The target is vibriobactin-specific isochorismatase from Bacilli, possibly a single domain of it: MIWLDKTRYSAFAGTNLAILLKERNIEEVHLVGVCTDICILHTAVDAYNLGISTVIYANAVASFDAAGHDWALRHFEHTLGATVVK

The starting nanobody, numbered sequentially along its chain: QVQLVESGGGSVQAGGSLRLSCAASGNDYVIIMMGWFRQGPGKEREGVASIDIDDDPPYYTDSVKGRFTISQDNAKNTIYLQMNSLKPEDTAMYFCAGLFLSDDDDKSVFIGAYWGRGTQVTVSS

The two are predicted to dock like this:
């Protein structure tokens, strides 16, 4: 089981990631790792709010909760406008 | 893909010391952040200490300040947690976790979140 701090699940929260991406003129982030419905989800939401395009690889993300995993994948595509690659 | 492997766990009496290590596999990434988390019996997982890429001062949770020190090797692919003055309350499964960035294109990157399997630390009175 892999978890970031429960109060700060996003890769952007409490890190310099947003600044790093802006300095490099990054327009798109590709998300992999665990957990789909926690760290990946919160990172995708922050990217969306920053106007950064996101790509999630369905075969490269995982969760202990199959229902949460499936829900998050749909949420990325339908609500966040992210690309979900199978 | 990055794998994180912890080592250094074990049993020690209160007041003792242990040093945990976490090695990140691969070499085609930049470490955004690495840190240590722990989960004690019947408790929720909590953050313990973390280091980021910018050489900012490390973060420590209040209960370990002054006793634990997080550090990084010269190659920056291994972090350590020096745990001094250990207390029974420090008994937990200790997990390494990290956020990794790797290049894809001029305007795109990969961001990965990965965790180790954990190493047990037991502090007896």
């Amino acid at each position: 089981m892999i978890w970031l701090d429960k109060t700060r699940y996003s890769a952007f929260a409490g890190t310099n990631l947003a600044i790093l991406l802006k300095e490099r003129n990054i327009e798109e982030v590709h998300l992999v790792g665990v957990c789909t419905d926690i760290c990946i989800l919160h990172t995708a939401v922050d990217a969306y709010n920053l106007g950064i395009s996101t790509v999630i690889y369905a075969n490269a993300v995982a969760s202990f909760d199959a229902a949460g995993h499936d829900w998050a994948l749909r949420h990325f595509e339908h609500t966040l406008g992210a690309t979900v690659v199978k | 893909q990055v794998q994180l492997v912890e080592s250094g766990g074990g049993s020690v009496q209160a007041g003792g010391s242990l040093r945990l290590s976490c090695a990140a596999s691969g070499n085609d990434y930049v470490i955004i952040m690495m840190g240590w988390f722990r989960q004690g019996p019947g408790k929720e997982r909590e953050g313990v200490a973390s280091i980021d890429i910018d050489d900012d001062p490390p973060y420590y949770t209040d209960s370990v300040k002054g006793r634990f020190t997080i550090s990084q090797d010269n190659a920056k692919n291994t972090i350590y947690l020096q745990m001094n003055s250990l207390k029974p309350e420090d008994t937990a499964m200790y997990f390494c976790a990290g956020l990794f960035l790797s290049d894809d294109d001029d305007k795109s990157v990969f961001i990965g979140a990965y965790w180790g399997r954990g190493t047990q630390v037991t502090v007896s009175s």

All structures and outcomes here come from computed predictions, and no affinity has been measured.

## Positions 112 and 114

What happens when the binder's CDR3 takes two larger rings, G112H and Y114W? Predicted affinity stays about the same, so the parent sequence is kept. His112 rests against the target's Val32, which glycine only grazed, and Trp114 extends tyrosine's contact with target Gly33 to Val34. The pose shifts, however, and binder Phe37 leaves target Leu4, which may offset the gains.

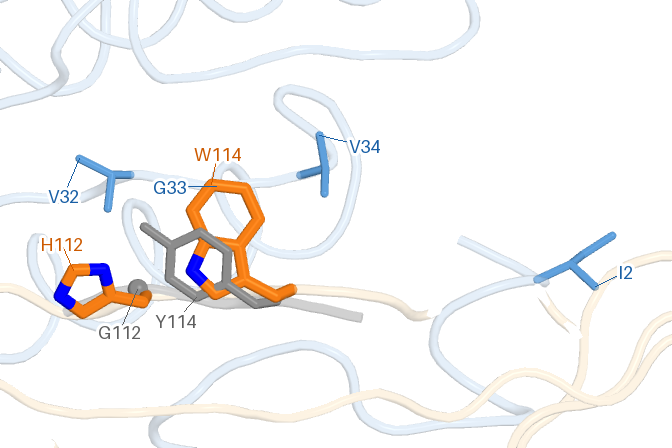
Y114W and G112H near target Val32, Gly33 and Val34, with old side chains gray, new ones orange and target residues blue. Each close-up shows one of several predicted models, with close polar atoms joined by dashes; a bond that most other predictions lack is treated as absent in the text.

## Positions 104 and 112

Does the CDR3 pair D104Y and G112D make a difference? Predicted affinity hardly moves, and neither mutation is kept. Tyr104 lies against the target's His30 and Asp112 against its Val32, both firmer contacts than before. Touching more of this target strand is apparently not enough by itself.

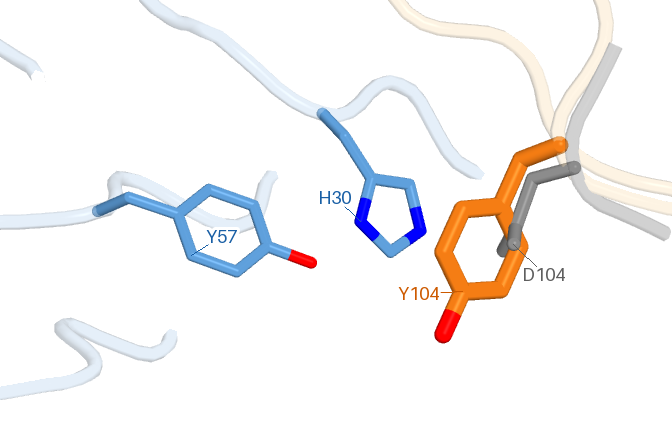
D104Y beside target His30 and Tyr57.

## Positions 104 and 113

How does D104L fare together with A113D? Predicted affinity increases, and this mutant becomes the parent sequence. Leu104 sits against the target's His30, which aspartate scarcely reached, and a nonpolar side chain may suit the face of that ring. Asp113 hydrogen-bonds to the backbone of target Val34, replacing alanine's backbone pairing with Val32 and Val34. Neither mutation can be credited alone.

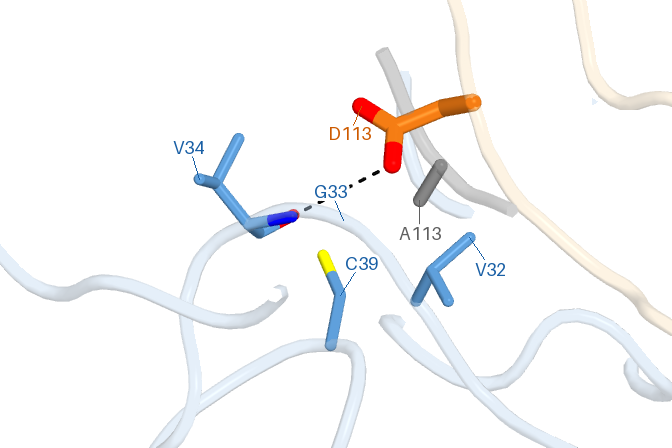
A113D near target Val32, Val34 and Cys39.

## Positions 101 and 107

What do two conservative CDR3 mutations, L101V and K107R, achieve? They leave predicted affinity essentially level, and the parent sequence stays. Arg107 reproduces lysine's salt bridge to target Glu27 and its backbone bonds to Glu27 and Glu28. Val101 trades faint contacts along a target helix for a firmer one with Leu20.

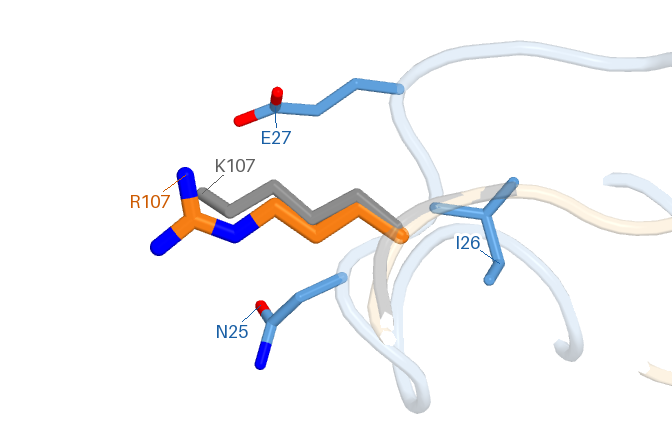
K107R beside target Asn25, Ile26 and Glu27.

## Positions 106 and 108

What follows from trimming CDR3 with D106G and S108A? Predicted affinity decreases sharply, and the mutant is dropped. Asp106 only brushed the target's Arg24 to Ile26, and Ser108 its Ile26, Glu28 and His30, yet the mutant cannot be placed reliably on the target. Such light contacts do not explain the loss; perhaps these residues help shape the loop.

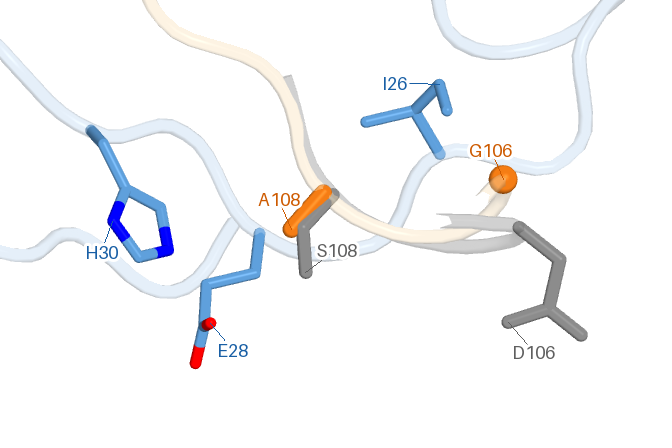
S108A and D106G with target Ile26, Glu28 and His30.

## Positions 50 and 59

Moving to CDR2, what comes of S50A and Y59L? There is no clear change in predicted affinity, so both are set aside. The original residues both touched target Leu4. Ala50 keeps that contact and adds Trp3, while Leu59 turns to the target's Met1. Contacts with target Thr15 and Asn16 weaken, suggesting an even exchange.

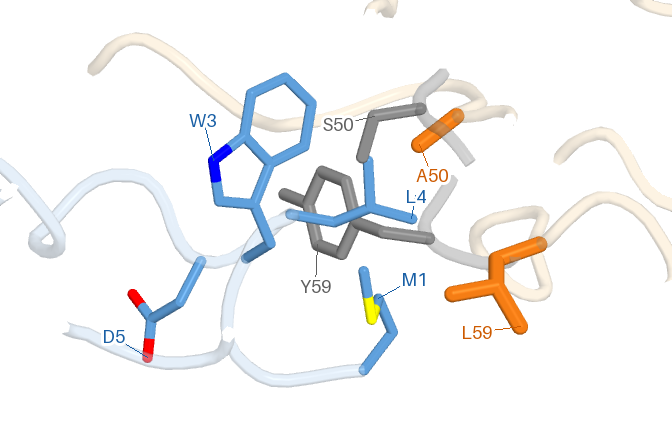
S50A and Y59L near target Met1, Trp3 and Leu4.

## Positions 30 and 50

How does the binder respond to V30L in CDR1 and S50W in CDR2? Predicted affinity holds steady, and the parent sequence is retained. Leu30, like valine, stays at the fringe near target Arg24. Bulky Trp50 meets target Thr7 instead of Leu4, and the pose shifts, with binder Met33 and Tyr59 losing contacts.

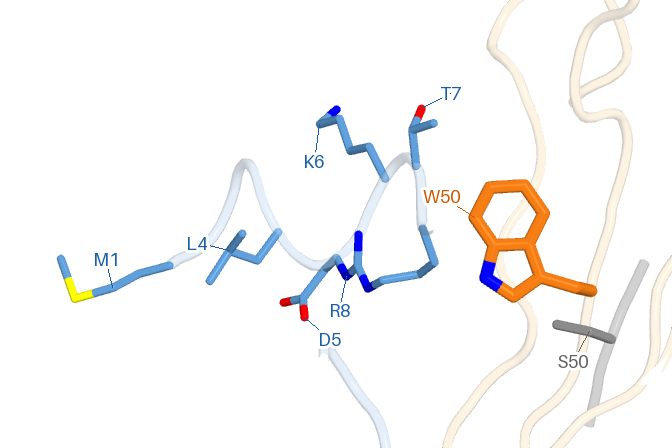
S50W beside target Leu4, Lys6 and Thr7.

## Positions 53 and 104

What is the effect of I53L in CDR2 with L104T in CDR3? Predicted affinity decreases, so neither is carried forward. Leu53 loses isoleucine's faint contact with target Asn16, and the shorter, more polar Thr104 hardly reaches target His30. The latter was the firmer contact, making its loss the likelier cause.

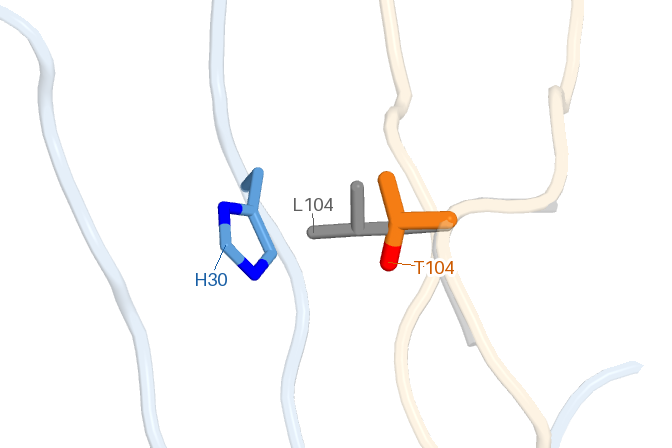
L104T beside target His30.

## Positions 110 and 113

Suppose CDR3 receives F110L and D113F: what then? Predicted affinity increases, and both mutations join the parent sequence. Where aspartate offered a hydrogen bond to target Val34, Phe113 nestles among the target's Met1, Ala11 and helix residues Cys39, Ile40 and Thr43, while its backbone pairs with Val32 and Val34. This largely nonpolar pocket plausibly suits a ring better than a charge. Leu110 keeps target His30 and exchanges Tyr57 for Val32, so it may contribute too.

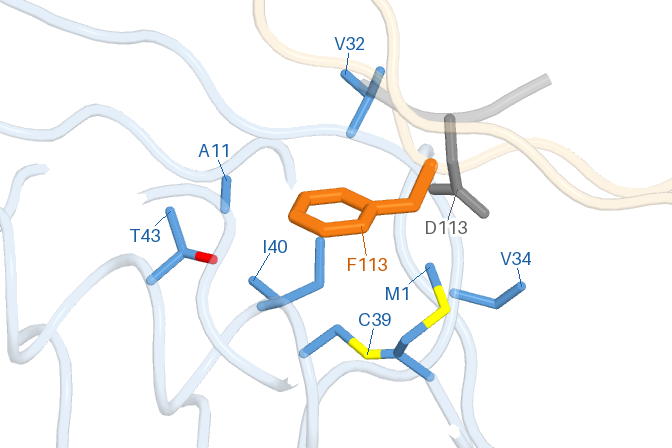
D113F among target Ala11, Cys39, Ile40 and Thr43.

## Positions 104 and 108

Where do L104G and S108K lead? They bring a decrease in predicted affinity and are discarded. Lys108 adds a salt bridge with target Glu28, which serine simply touched, but Gly104 has no side chain to cover target His30. The new charge pair seems unable to repay that loss or glycine's added flexibility.

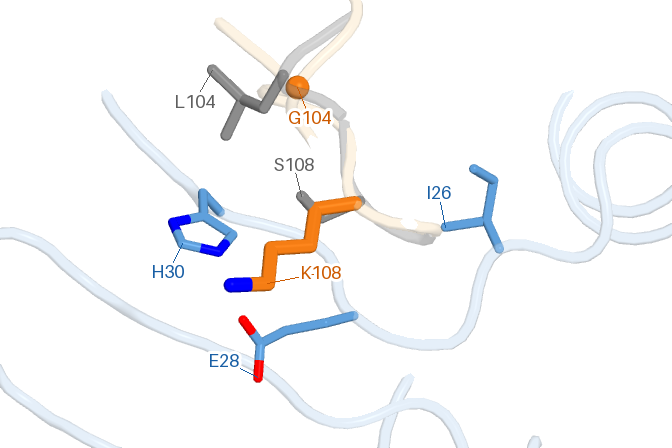
S108K and L104G near target Glu28 and His30.

## Positions 111 and 113

What about I111L combined with F113S? Predicted affinity decreases, and the parent sequence stands. Leu111 preserves isoleucine's contacts with target Leu17 and Leu31 and adds Val29. Ser113 hydrogen-bonds to target Val34 but leaves the pocket at Cys39, Ile40 and Thr43 empty, the more probable source of the decline.

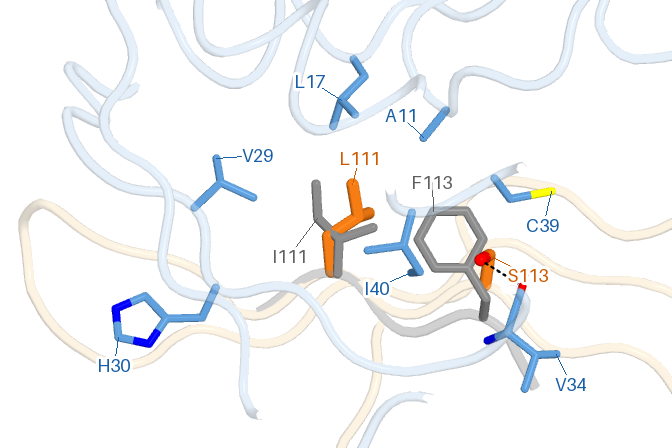
F113S and I111L with target Leu17, Val34, Cys39 and Ile40.

## Positions 101 and 112

How do L101E and G112Y affect the interface? The mutant's predicted affinity decreases, and it is not kept. Glu101 forms a salt bridge with target Arg24, and Tyr112 leans on target Val32, while binder Ile32 loses target Thr15. The contacts give no clear explanation, though a charge may sit poorly near the target's Leu17 and Leu21, which leucine grazed.

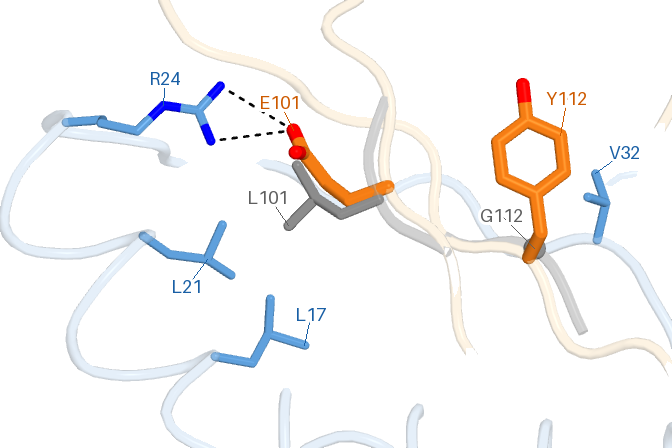
L101E and G112Y near target Leu21, Arg24 and Val32.

## Positions 111 and 112

What if the neighboring mutations I111G and G112H come together? A large decrease in predicted affinity rules this mutant out. Gly111 still pairs with the backbone of target His30 and Val32, but isoleucine's contacts with Leu17 and Leu31 vanish. His112 touches target Val32, as it did without evident harm in an earlier mutant, so the missing hydrophobic side chain at 111 is the likely cause.

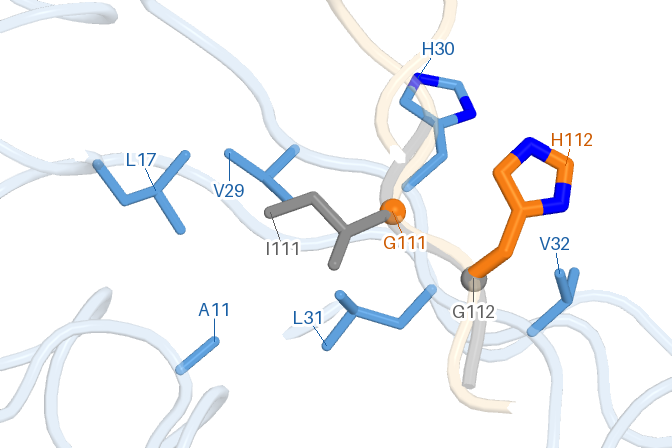
I111G and G112H with target Leu17, Leu31 and Val32.

## Positions 104 and 113

How do the polar replacements L104Q and F113S compare with the parent sequence? Predicted affinity decreases steeply, and both are rejected. Gln104 keeps leucine's contact with target His30 and adds a hydrogen bond, while Ser113 retains backbone pairing but vacates the pocket. Binder Ile32, Asp54 and Ile111 also lose contacts, which may deepen the fall.

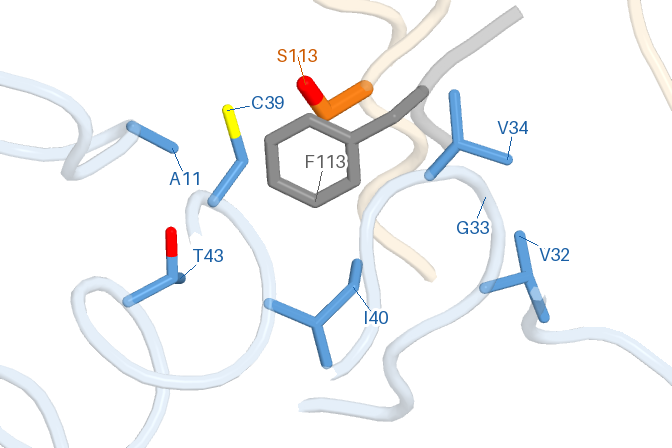
F113S near target Ala11, Cys39, Ile40 and Thr43.

## Positions 110 and 113

What results from L110R with F113A? Again predicted affinity decreases, leaving the parent sequence in place. Arg110 touches target His30 and Val32 just as leucine did. Ala113 keeps its backbone bonds but cannot reach the target helix, suggesting that the pocket needs size as well as nonpolar character.

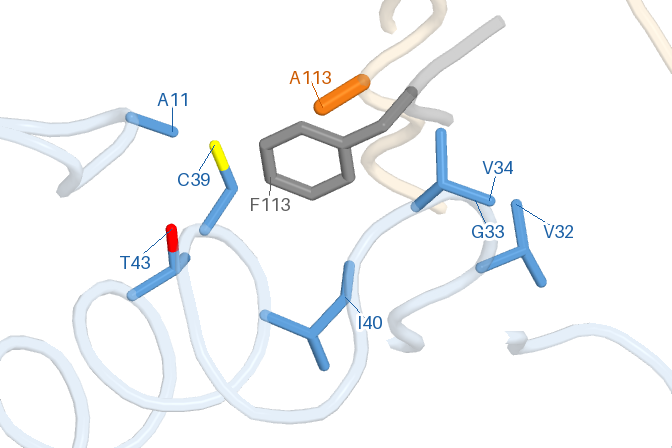
F113A near target Val34, Cys39, Ile40 and Thr43.

## Positions 103 and 110

Do D103Y and L110K alter the picture? Predicted affinity is about unchanged, and neither is adopted. Tyr103 replaces the salt bridge to target Arg24 with a hydrogen bond and close contact. Lys110 still lies along target His30 and Val32, probably using its hydrocarbon stem. This tolerance of positive charge points to F113A as the previous mutant's main cost.

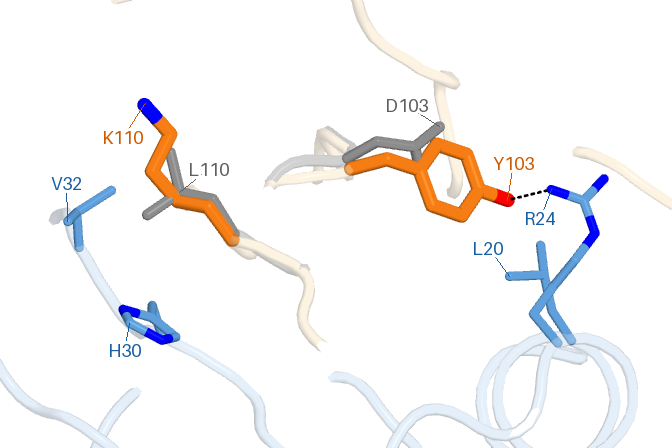
L110K and D103Y with target Arg24, His30 and Val32.

## Positions 59 and 108

What do valines bring, through Y59V in CDR2 and S108V in CDR3? Little happens to predicted affinity, so the parent sequence continues. Val59 keeps target Leu4 and adds Met1, while Val108 keeps target Glu28 and adds His30. Both positions seem to accept a small nonpolar residue without rewarding it.

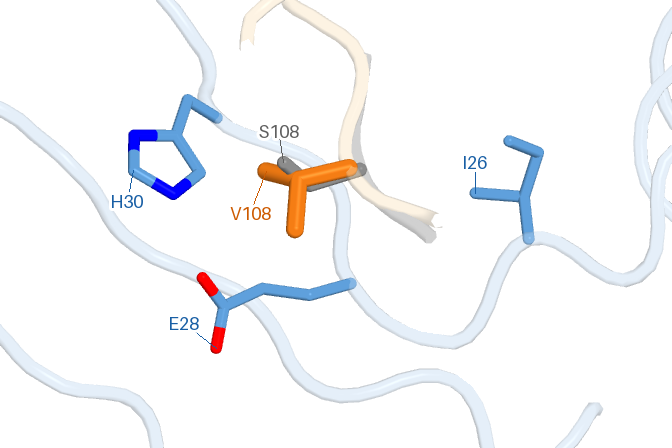
S108V beside target Ile26, Glu28 and His30.

## Positions 103 and 113

How does D103P pair with F113S? Predicted affinity decreases, and the mutant is set aside. Pro103 gives up the salt bridge to target Arg24, and Ser113 bonds with the target's backbone at Val32 and Val34 while leaving the pocket unfilled. Every mutant lacking the parent's Phe113 has declined, although always with a second mutation present.

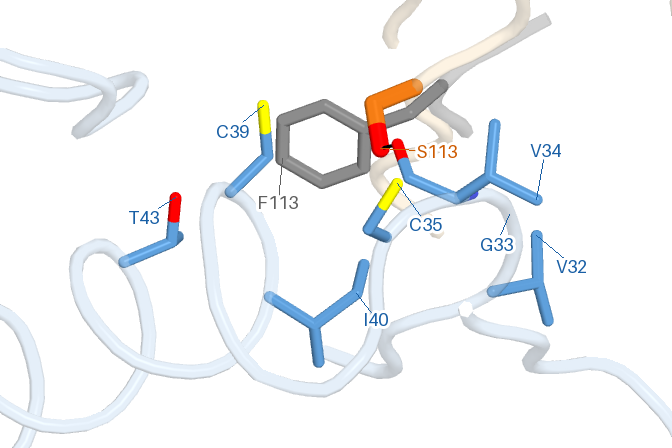
F113S with target Val32, Val34, Cys39 and Ile40.

## Positions 52 and 99

What happens with D52R in CDR2 and L99E in CDR3? Predicted affinity increases, and both are carried forward. Aspartate scarcely reached the target's Gly14, whereas the longer Arg52 hydrogen-bonds to its backbone and lies against Thr15. Glu99 keeps leucine's contact with target Ala11. The new loop contacts offer a plausible reason, but neither mutation is tested alone.

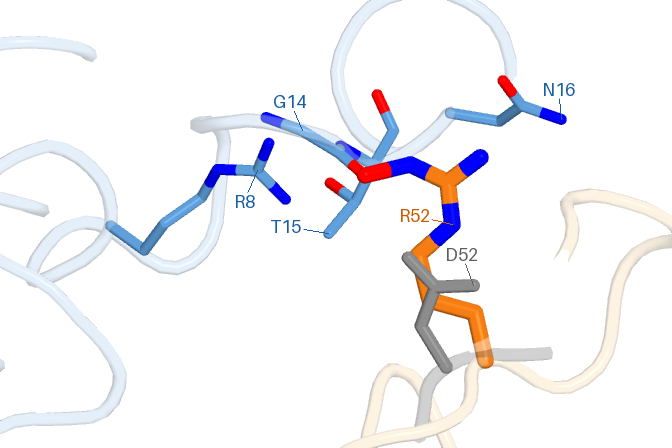
D52R near target Gly14, Thr15 and Asn16.

This mutant is the best overall, with a confidently modelled interface and far higher predicted affinity than the start. It carries D52R, L99E, D104L, F110L and A113F: QVQLVESGGGSVQAGGSLRLSCAASGNDYVIIMMGWFRQGPGKEREGVASIRIDDDPPYYTDSVKGRFTISQDNAKNTIYLQMNSLKPEDTAMYFCAGEFLSDLDDKSVLIGFYWGRGTQVTVSS

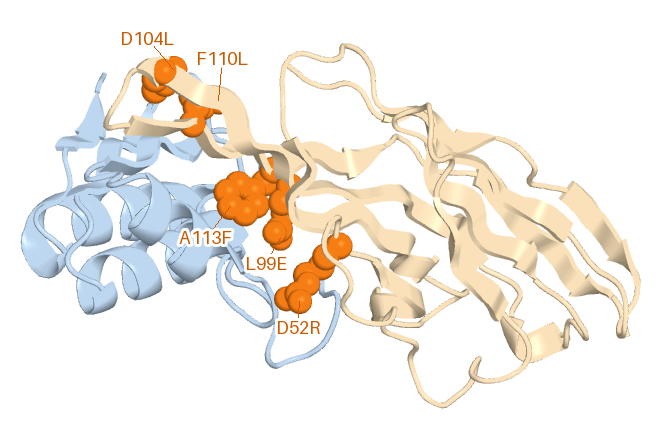
The final complex, with the target pale blue, the binder pale orange and side chains that differ from the start as orange spheres.

The predictions favor a CDR3 whose residues 107, 109, 111 and 113 pair backbone to backbone with the target between Glu27 and Val34. Side chains appear to secure this pairing: a large hydrophobe such as Phe113 in the pocket at target Ala11, Cys39, Ile40 and Thr43, an aliphatic residue at 111 against target Leu31, and leucine at 104 over target His30. Arg52 reaching target Gly14, accompanied by Glu99, is also favored. Binder position 110 accepts leucine or lysine, and 103 can meet target Arg24 with aspartate or tyrosine.

The models argue against small residues at 113, glycine at 111, glycine or threonine at 104, and trimming Asp106 and Ser108 together. Added salt bridges from 101 or 108 brought no predicted gain in the pairs tried. Since mutations always came in pairs, each single-residue preference remains an inference.